Side-chain replacements in a nanobody modelled against a histidine triad protein

The target is a histidine triad (HIT) protein from Gammaproteobacteria, with the sequence: MKIDDRLLADCHHLGTLERATVLLHRHAAVGWLILVPDTDAQDWHELDDAECQRVNEQIRALCGWAADWFDADKMNVATLGNQVAQMHIHIIARQKTDACWPGPVWGQLPEHDIGYDATSVSGLRSALARDLRLVTEHDA

The starting binder is a nanobody of 116 residues: QLQLVESGGGLVQAGGSLRLSCTASGSTSNMGWFRQGPGKEREFVAVISWSGRLIYYVDSVKGRFTISRDNAKNTLYLQMNSLKSEDTAVYYCAAHPKGSFAGFYWGKGTRVTVSS

Structure prediction before any mutation:
Amino acid sequence: MKIDDRLLADCHHLGTLERATVLLHRHAAVGWLILVPDTDAQDWHELDDAECQRVNEQIRALCGWAADWFDADKMNVATLGNQVAQMHIHIIARQKTDACWPGPVWGQLPEHDIGYDATSVSGLRSALARDLRLVTEHDA
Amino acid sequence: QLQLVESGGGLVQAGGSLRLSCTASGSTSNMGWFRQGPGKEREFVAVISWSGRLIYYVDSVKGRFTISRDNAKNTLYLQMNSLKSEDTAVYYCAAHPKGSFAGFYWGKGTRVTVSS
């Protein structure tokens, strides 16, 4: 599967699940995962039943994991696609103290660059691999 | 600034045990242990989420090491059993401050030497 270059520019590549890729948005002010299903569908209603069930299970698993790892008060799940048409699902761990609360993250994140360091990305990737059987690029 | 202070390192014979502790000066989320052996890069050992439900170990220490935390005391532990010479390293406490996940804050490390 080829992932849109704009998603790759904004994210760390974490690894793959069954016919899906998991990315971590580079902006570390909120815990922000992105699931990219391997599909030609651009919108959710275009998934067939089997794809929809698989994607739903993957979203729920990532939500549960991210809620614990990022100590979330609330999970936000969204798909937009107005700028990048390739289907991608945002899975965002929200805290009542985060910079955007209670609004959505779009258009409200601080402008200054708060990025992950390499060991935090590596720790997150390793934990996902163990808990959700994520296949990392180092496993290939 | 979050500060982390490790203790419990020392010299121990192979097959022995040590318990490392790390006290944080403030609230944390994820905490973990990394180690750096002679001539090696710093490597992941174990991590635990704030709730304690997400716990992960590097394969070489599974079944021998146990990570735990006491959130009331802001303290992280590593119980190291059945120690081997290859466990010799400086052990670093690592933590994400509460609400921040961009980078680990690090302690200064505590040395563990396992003699044969």
């Amino acid at each position: 599967m080829k992932i849109d270059d704009r998603l790759l520019a904004d994210c760390h590549h974490l690894g793959t699940l069954e016919r899906a890729t998991v990315l971590l948005h580079r902006h570390a002010a909120v815990g922000w995962l992105i699931l990219v299903p391997d599909t030609d569908a651009q919108d959710w209603h275009e998934l067939d039943d089997a794809e929809c069930q698989r994607v739903n299970e993957q979203i729920r698993a990532l939500c549960g994991w991210a809620a614990d790892w990022f100590d979330a008060d609330k999970m936000n799940v969204a798909t937009l696609g107005n700028q990048v048409a390739q289907m991608h699902i945002h899975i965002i761990a929200r805290q009542k103290t985060d910079a955007c609360w209670p609004g959505p993250v779009w258009g409200q994140l601080p402008e200054h660059d708060i990025g992950y360091d390499a060991t935090s990305v590596s720790g997150l990737r390793s934990a996902l691999a163990r808990d959700l059987r994520l296949v990392t690029e180092h496993d290939a | 600034q979050l500060q982390l202070v490790e203790s419990g390192g020392g010299l121990v014979q192979a097959g022995g045990s040590l318990r490392l502790s790390c006290t944080a000066s403030g609230s944390t989320s994820n905490m973990g242990w990394f180690r750096q052996g002679p001539g090696k890069e710093r490597e992941f050992v174990a991590v635990i989420s704030w709730s304690g439900r997400l716990i992960y170990y590097v394969d070489s220490v599974k079944g021998r090491f146990t990570i735990s935390r006491d959130n009331a005391k802001n303290t992280l532990y590593l119980q190291m059993n059945s120690l081997k010479s290859e466990d010799t390293a400086v052990y670093y406490c690592a933590a994400h401050p509460k609400g921040s996940f961009a980078g680990f804050y690090w302690g200064k490390g505590t040395r563990v030497t396992v003699s044969s």

Residues are numbered sequentially along each chain, not by an antibody convention. Every structure and binding outcome here is computed, and none has been measured.

The site has two neighboring parts. In one, a target helix presents Trp65, Asp68, Trp69 and Phe70, with Asp71 just beyond it. The binder surrounds Asp68 with Ser49, Ser51 and Arg53, and lays Val47, Leu54 and Phe101 against the aromatic rings. In the other, a target loop carrying Asp117 leads into a helical stretch bearing Thr119, Ser120, Arg130 and Asp131. Binder Ala102, Phe104 and Trp106 meet the near end of this part, and Tyr56 and Asp59 the far end. Each mutant is made from the working design, the best so far, which at first is the starting binder.

The first mutant changes binder Asn30 to Tyr. The asparagine rests against target Trp69 and hydrogen bonds to its backbone. With this replacement, predicted affinity falls, so Asn30 stays. The mutant cannot be placed reliably on the target, which leaves its contacts unknown. A bulky ring probably cannot reproduce the short amide's approach to the backbone.

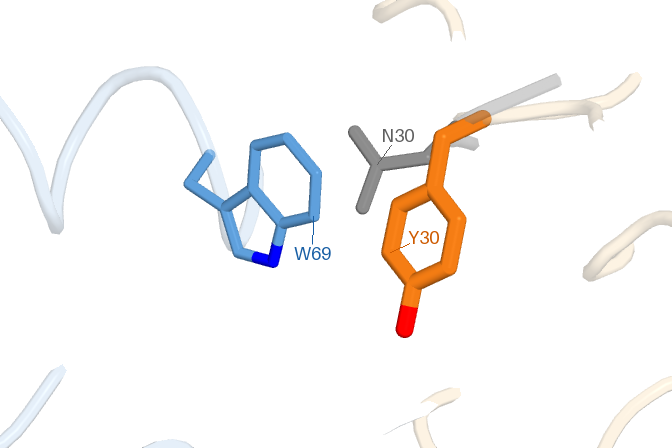
Binder Asn30 to Tyr is shown beside target Trp69, with the old side chain gray, the new one orange and the target blue. Only one of the repeated predictions is pictured each time, with dashes for its possible hydrogen bonds; the text counts only contacts that most of the models share.

Binder His96, which hydrogen bonds to target Ser120, is next changed to Asn. Of the two designs, the better predicted binder is the working design. No dependable arrangement emerges for the mutant. Asparagine can form hydrogen bonds, but it is shorter than histidine and may not reach the serine.

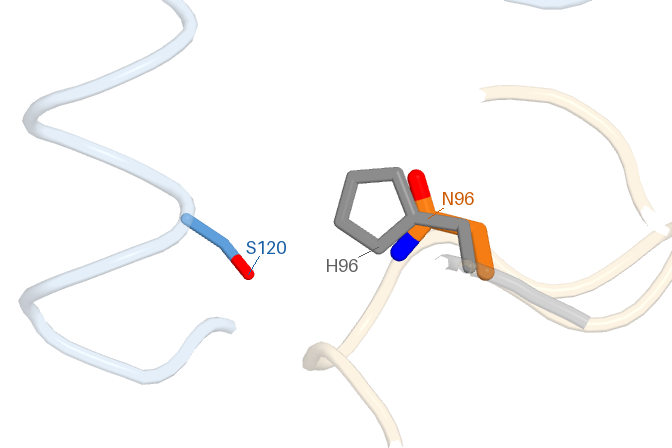
Binder His96 to Asn is shown with target Ser120.

A double mutant changes Leu54 to Ser and Ala102 to Lys. The leucine lies against target Trp65, Asp68 and Trp69, while the alanine shares a main-chain hydrogen bond with target Asp117. The result is predicted to be a poorer binder and is set aside. Its placement is uncertain. Lost nonpolar surface at 54 or crowding at 102 could be responsible, and the pair cannot separate them.

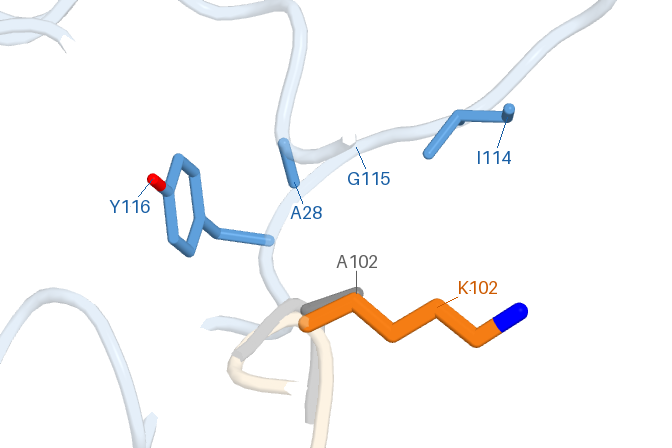
Binder Ala102 to Lys is shown with target Ala28, Ile114, Gly115 and Tyr116.

Another pair changes Leu54 to Arg, beside the same tryptophans, and Ser100 to Asn, where the binder makes no lasting contact. Computed binding is judged about equivalent, and the working design stands. Arg54 gives up target Trp69 but still lies along Trp65, forms salt bridges with Asp68 and Asp131, and hydrogen bonds to the backbone of Gly64. Binder Tyr56 gains a hydrogen bond to target Trp65, while Asn100 remains unengaged. The new charge pairs may only repay the lost packing and the cost of removing water from charged groups.

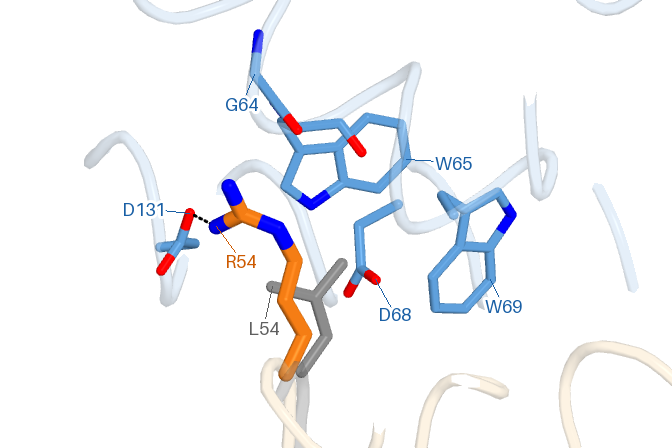
Binder Leu54 to Arg is shown with target Gly64, Trp65, Asp68, Trp69 and Asp131.

Lys98 to Arg is then combined with Ala102 to Pro. The lysine forms a salt bridge with target Asp71, and the alanine pairs with the backbone of target Asp117. Modelled with the target, this mutant seems a weaker binder and is dropped. It has no trustworthy docked position. Arginine keeps the charge but alters its shape, and proline restricts the backbone, so either might disturb this loop.

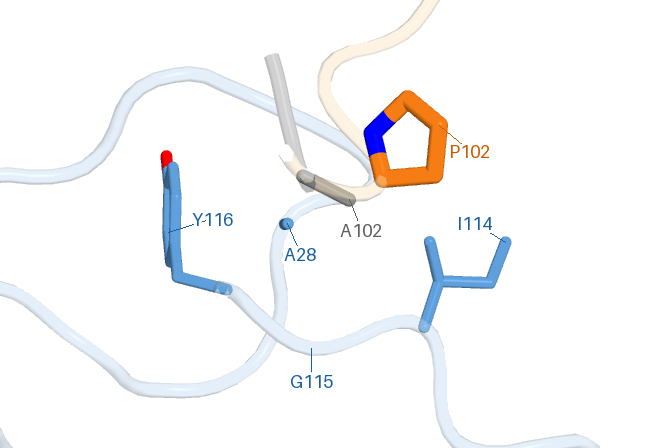
Binder Ala102 to Pro is shown with target Ala28, Ile114, Gly115 and Tyr116.

The next mutant changes Ser49 to Thr and His96 to Glu, residues that hydrogen bond to target Asp68 and Ser120 respectively. With both in place, predicted affinity roughly holds, and neither is carried forward. Thr49 keeps its hydrogen bond and adds packing against target Asp68 and Trp69, whereas Glu96 only grazes Ser120. Binder Tyr56 gains its bond to target Trp65, and binder Phe104 loses contact with target Thr119. A gain at one position may be cancelling a loss at the other.

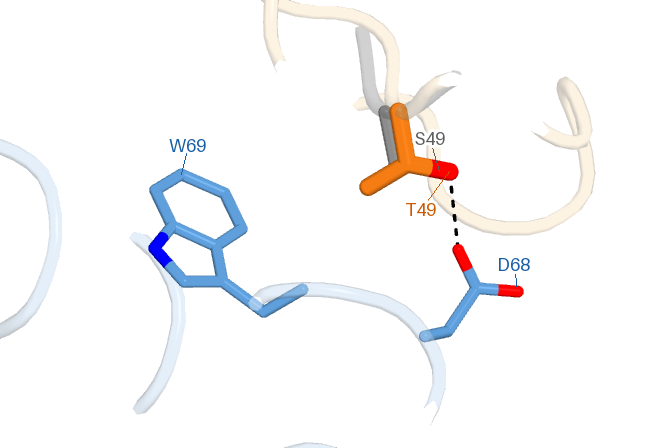
Binder Ser49 to Thr is shown with target Asp68 and Trp69.

Binder Phe101, whose ring sits against target Phe70, is changed to Tyr. Between this mutant and the working design, the prediction favors the working design. The mutant's contacts cannot be assigned with confidence. Since the only addition is a hydroxyl, the surroundings may lack either room or a polar partner for it.

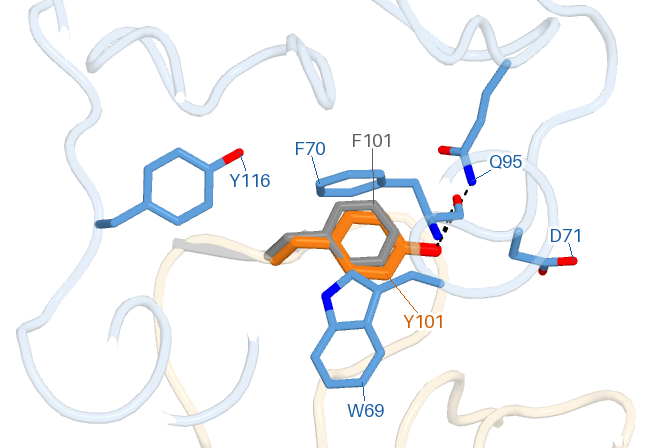
Binder Phe101 to Tyr is shown with target Trp69, Phe70, Asp71, Gln95 and Tyr116.

His96 to Thr is paired with Gly99 to Asn. The histidine bonds to target Ser120, and the glycine just brushes target Gln95. This mutant is expected to bind more poorly and is not kept. The model gives it no settled position. Threonine may fall short of Ser120, or the loop may need glycine's flexibility.

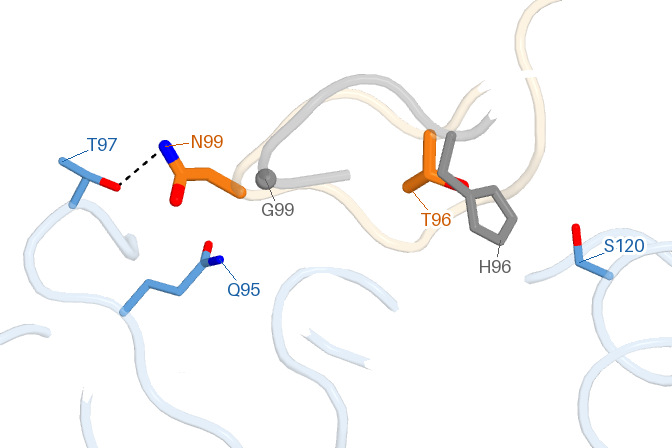
Binder His96 to Thr and Gly99 to Asn are shown with target Gln95, Thr97 and Ser120.

Binder Phe104 is changed to Glu. The phenylalanine covers target Thr119 and Ser120, and its backbone hydrogen bonds to Ser120. Against the working design, computed binding is judged worse, and the replacement is discarded. No reliable complex results. Glutamate removes a broad packing surface and brings negative charge near target Asp117, both plausible penalties.

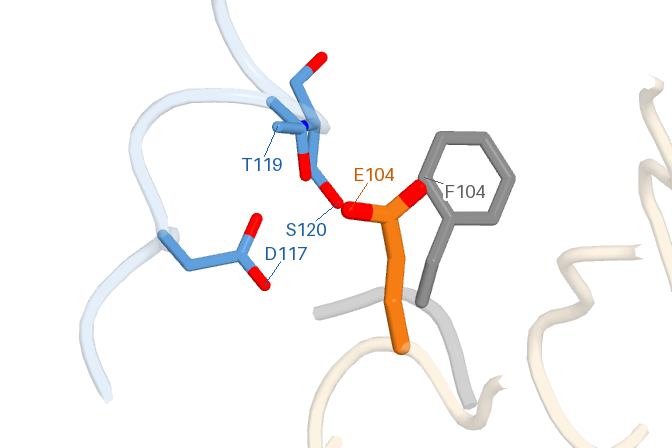
Binder Phe104 to Glu is laid onto the working design's pose, with target Asp117, Thr119 and Ser120.

The same Phe104, over target Thr119 and Ser120, is now changed to Tyr. In the modelled complex this mutant appears a far stronger binder, and it becomes the working design. Tyr104 still rests on Thr119, but its backbone hydrogen bond moves from Ser120 to target Asp117. A ring with a polar tip may suit this polar surface while preserving packing. Binder Tyr56 also bonds to target Trp65, although it did so in earlier mutants without a net gain. The contacts do not fully explain so large an effect.

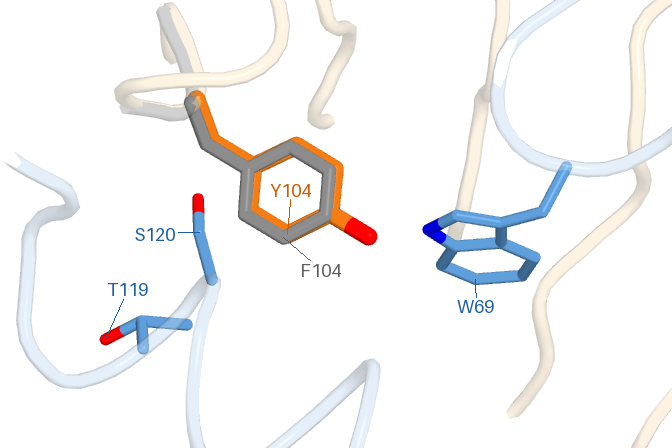
Binder Phe104 to Tyr is shown with target Trp69, Thr119 and Ser120.

On this background, Asn30 to Tyr is combined with Gly99 to Gln. The asparagine still holds target Trp69 by packing and a hydrogen bond, and the glycine scarcely meets target Gln95. When both enter the binder, predicted affinity falls sharply, and the pair is rejected. Its binding geometry is unresolved. Tyr30 was unfavorable alone and probably contributes, but the share due to Gln99 is unknown.

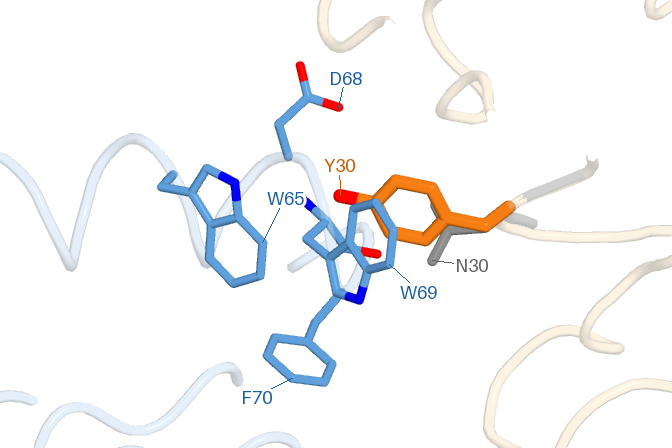
Binder Asn30 to Tyr is laid onto the working design's pose, with target Trp65, Asp68, Trp69 and Phe70.

Ser49 to Thr is now made alone, at the serine that hydrogen bonds to target Asp68. Of the two designs, the mutant is the better predicted binder, and it becomes the working design. Threonine retains the bond and packs against target Asp68 and Trp69, so its extra methyl group probably fills a small gap. This suggests that Glu96 masked a benefit earlier, though residue 104 has also changed since then.

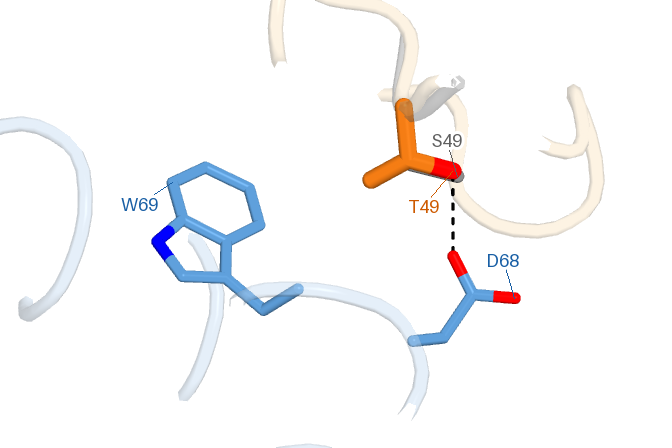
Binder Ser49 to Thr is shown beside target Asp68 and Trp69.

Trp50 to Arg is next combined with Leu54 to Arg. The tryptophan makes only glancing contact with target Asp71, while the leucine lies against target Trp65, Asp68 and Trp69. The mutant is predicted to be a better binder, and both replacements join the working design. Arg54 leaves Trp69, keeps the other packing and forms salt bridges with target Asp68 and Asp131. Binder Tyr56 gains a hydrogen bond to Asp131, while Arg50 hardly reaches Asp71. Added positive charge plausibly suits this acidic patch, but neither arginine can take the credit alone.

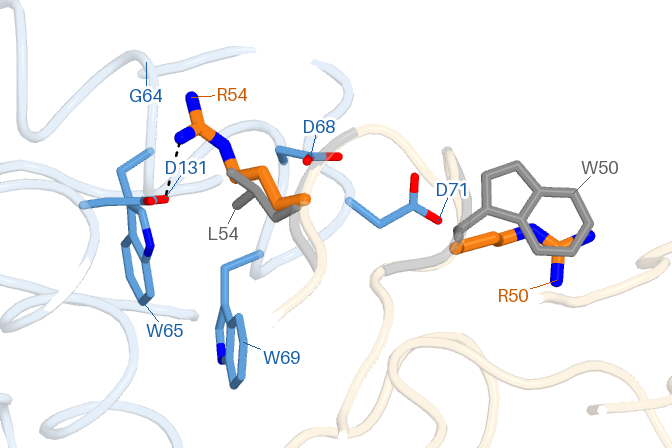
Binder Trp50 to Arg and Leu54 to Arg are shown with target Gly64, Trp65, Asp68, Trp69, Asp71 and Asp131.

Binder Tyr104, which rests on target Thr119 and bonds through its backbone to Asp117, is changed to Thr. Its computed binding is judged worse, so tyrosine stays. Thr104 keeps the backbone bond and adds hydrogen bonds to target Asp117 and Ser120, but no longer covers Thr119. Binder Phe101 gains packing against target Tyr116, and binder Asn30 loses its packing against target Trp69. Extra hydrogen bonds apparently do not make up for the ring.

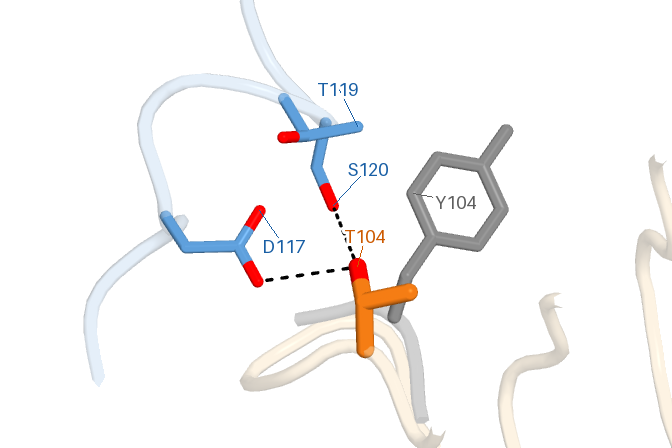
Binder Tyr104 to Thr is shown with target Asp117, Thr119 and Ser120.

Binder Thr49, which bonds to target Asp68 and fits against it and Trp69, is changed to Asp. Modelled with the target, the mutant seems a far weaker binder, and threonine is retained. No credible placement is found. The likely cause is repulsion, since a carboxylate now stands where a hydroxyl could donate a hydrogen bond to Asp68.

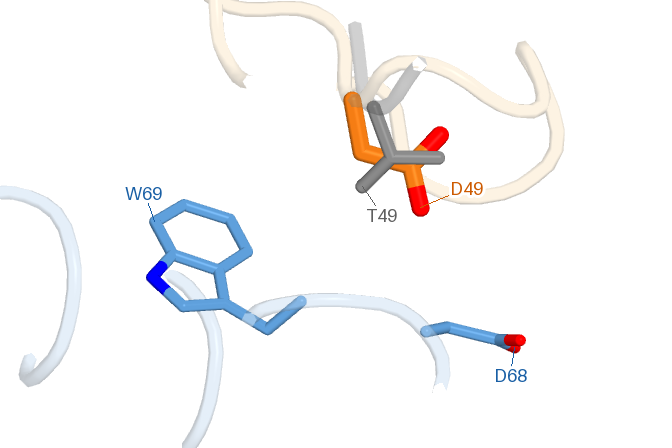
Binder Thr49 to Asp is shown with target Asp68 and Trp69.

Arg54 to Leu is combined with Ala102 to Pro. The arginine bridges target Asp68 and Asp131, and the alanine pairs with the backbone of target Asp117. With these replacements, predicted affinity roughly holds, and the working design is unchanged. Leu54 lies against target Trp65 and Asp68 without the salt bridges. Pro102 keeps the Asp117 bond, touches target Ile114 and adds a backbone bond to Ser120. Binder Ser29 engages target Asp71 and binder Arg53 packs against Asp68, but binder Tyr56, His96 and Tyr104 lose bonds to Asp131, Ser120 and Asp117 respectively. Gains and losses seem to balance, so proline can be accommodated at 102, at least in this setting.

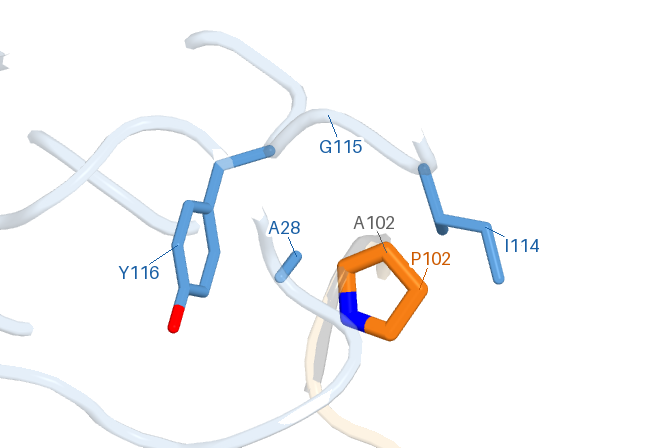
Binder Ala102 to Pro is shown beside target Ala28, Ile114, Gly115 and Tyr116.

The best design overall carries Ser49 to Thr, Trp50 to Arg, Leu54 to Arg and Phe104 to Tyr. It is predicted to bind far better than the starting binder, with a confidently modelled interface. Its sequence is: QLQLVESGGGLVQAGGSLRLSCTASGSTSNMGWFRQGPGKEREFVAVITRSGRRIYYVDSVKGRFTISRDNAKNTLYLQMNSLKSEDTAVYYCAAHPKGSFAGYYWGKGTRVTVSS

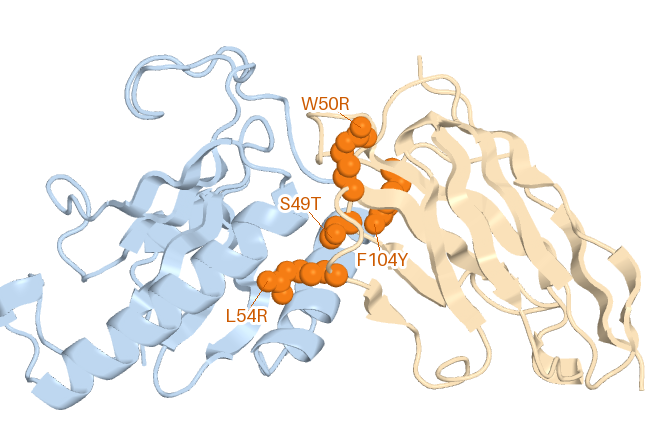
The whole final complex is shown with the target pale blue, the binder pale orange and the side chains that differ from the start as orange spheres.

The predictions favor a binder that meets target Asp68 with hydrogen bond donors and positive charge while covering the neighboring tryptophans. Threonine at binder position 49 both bonds and packs, supported by Ser51 and Arg53. Arginines at 50 and 54 are favored as a pair, although leucine at 54 does about as well alongside Pro102. Binder Tyr56 and Asp59 extend the interface to target Arg130. Over target Thr119, position 104 does best with an aromatic ring, and much better with tyrosine than phenylalanine, while the backbones of 102 and 104 hold target Asp117.

The predictions also favor keeping the binder's compact Asn30 against target Trp69, His96 within reach of Ser120, and Phe101 against Phe70. They disfavor acidic side chains at 49 and 104, tyrosine at 30 or 101, and giving up the ring at 104 for a small polar group, even one that makes more hydrogen bonds.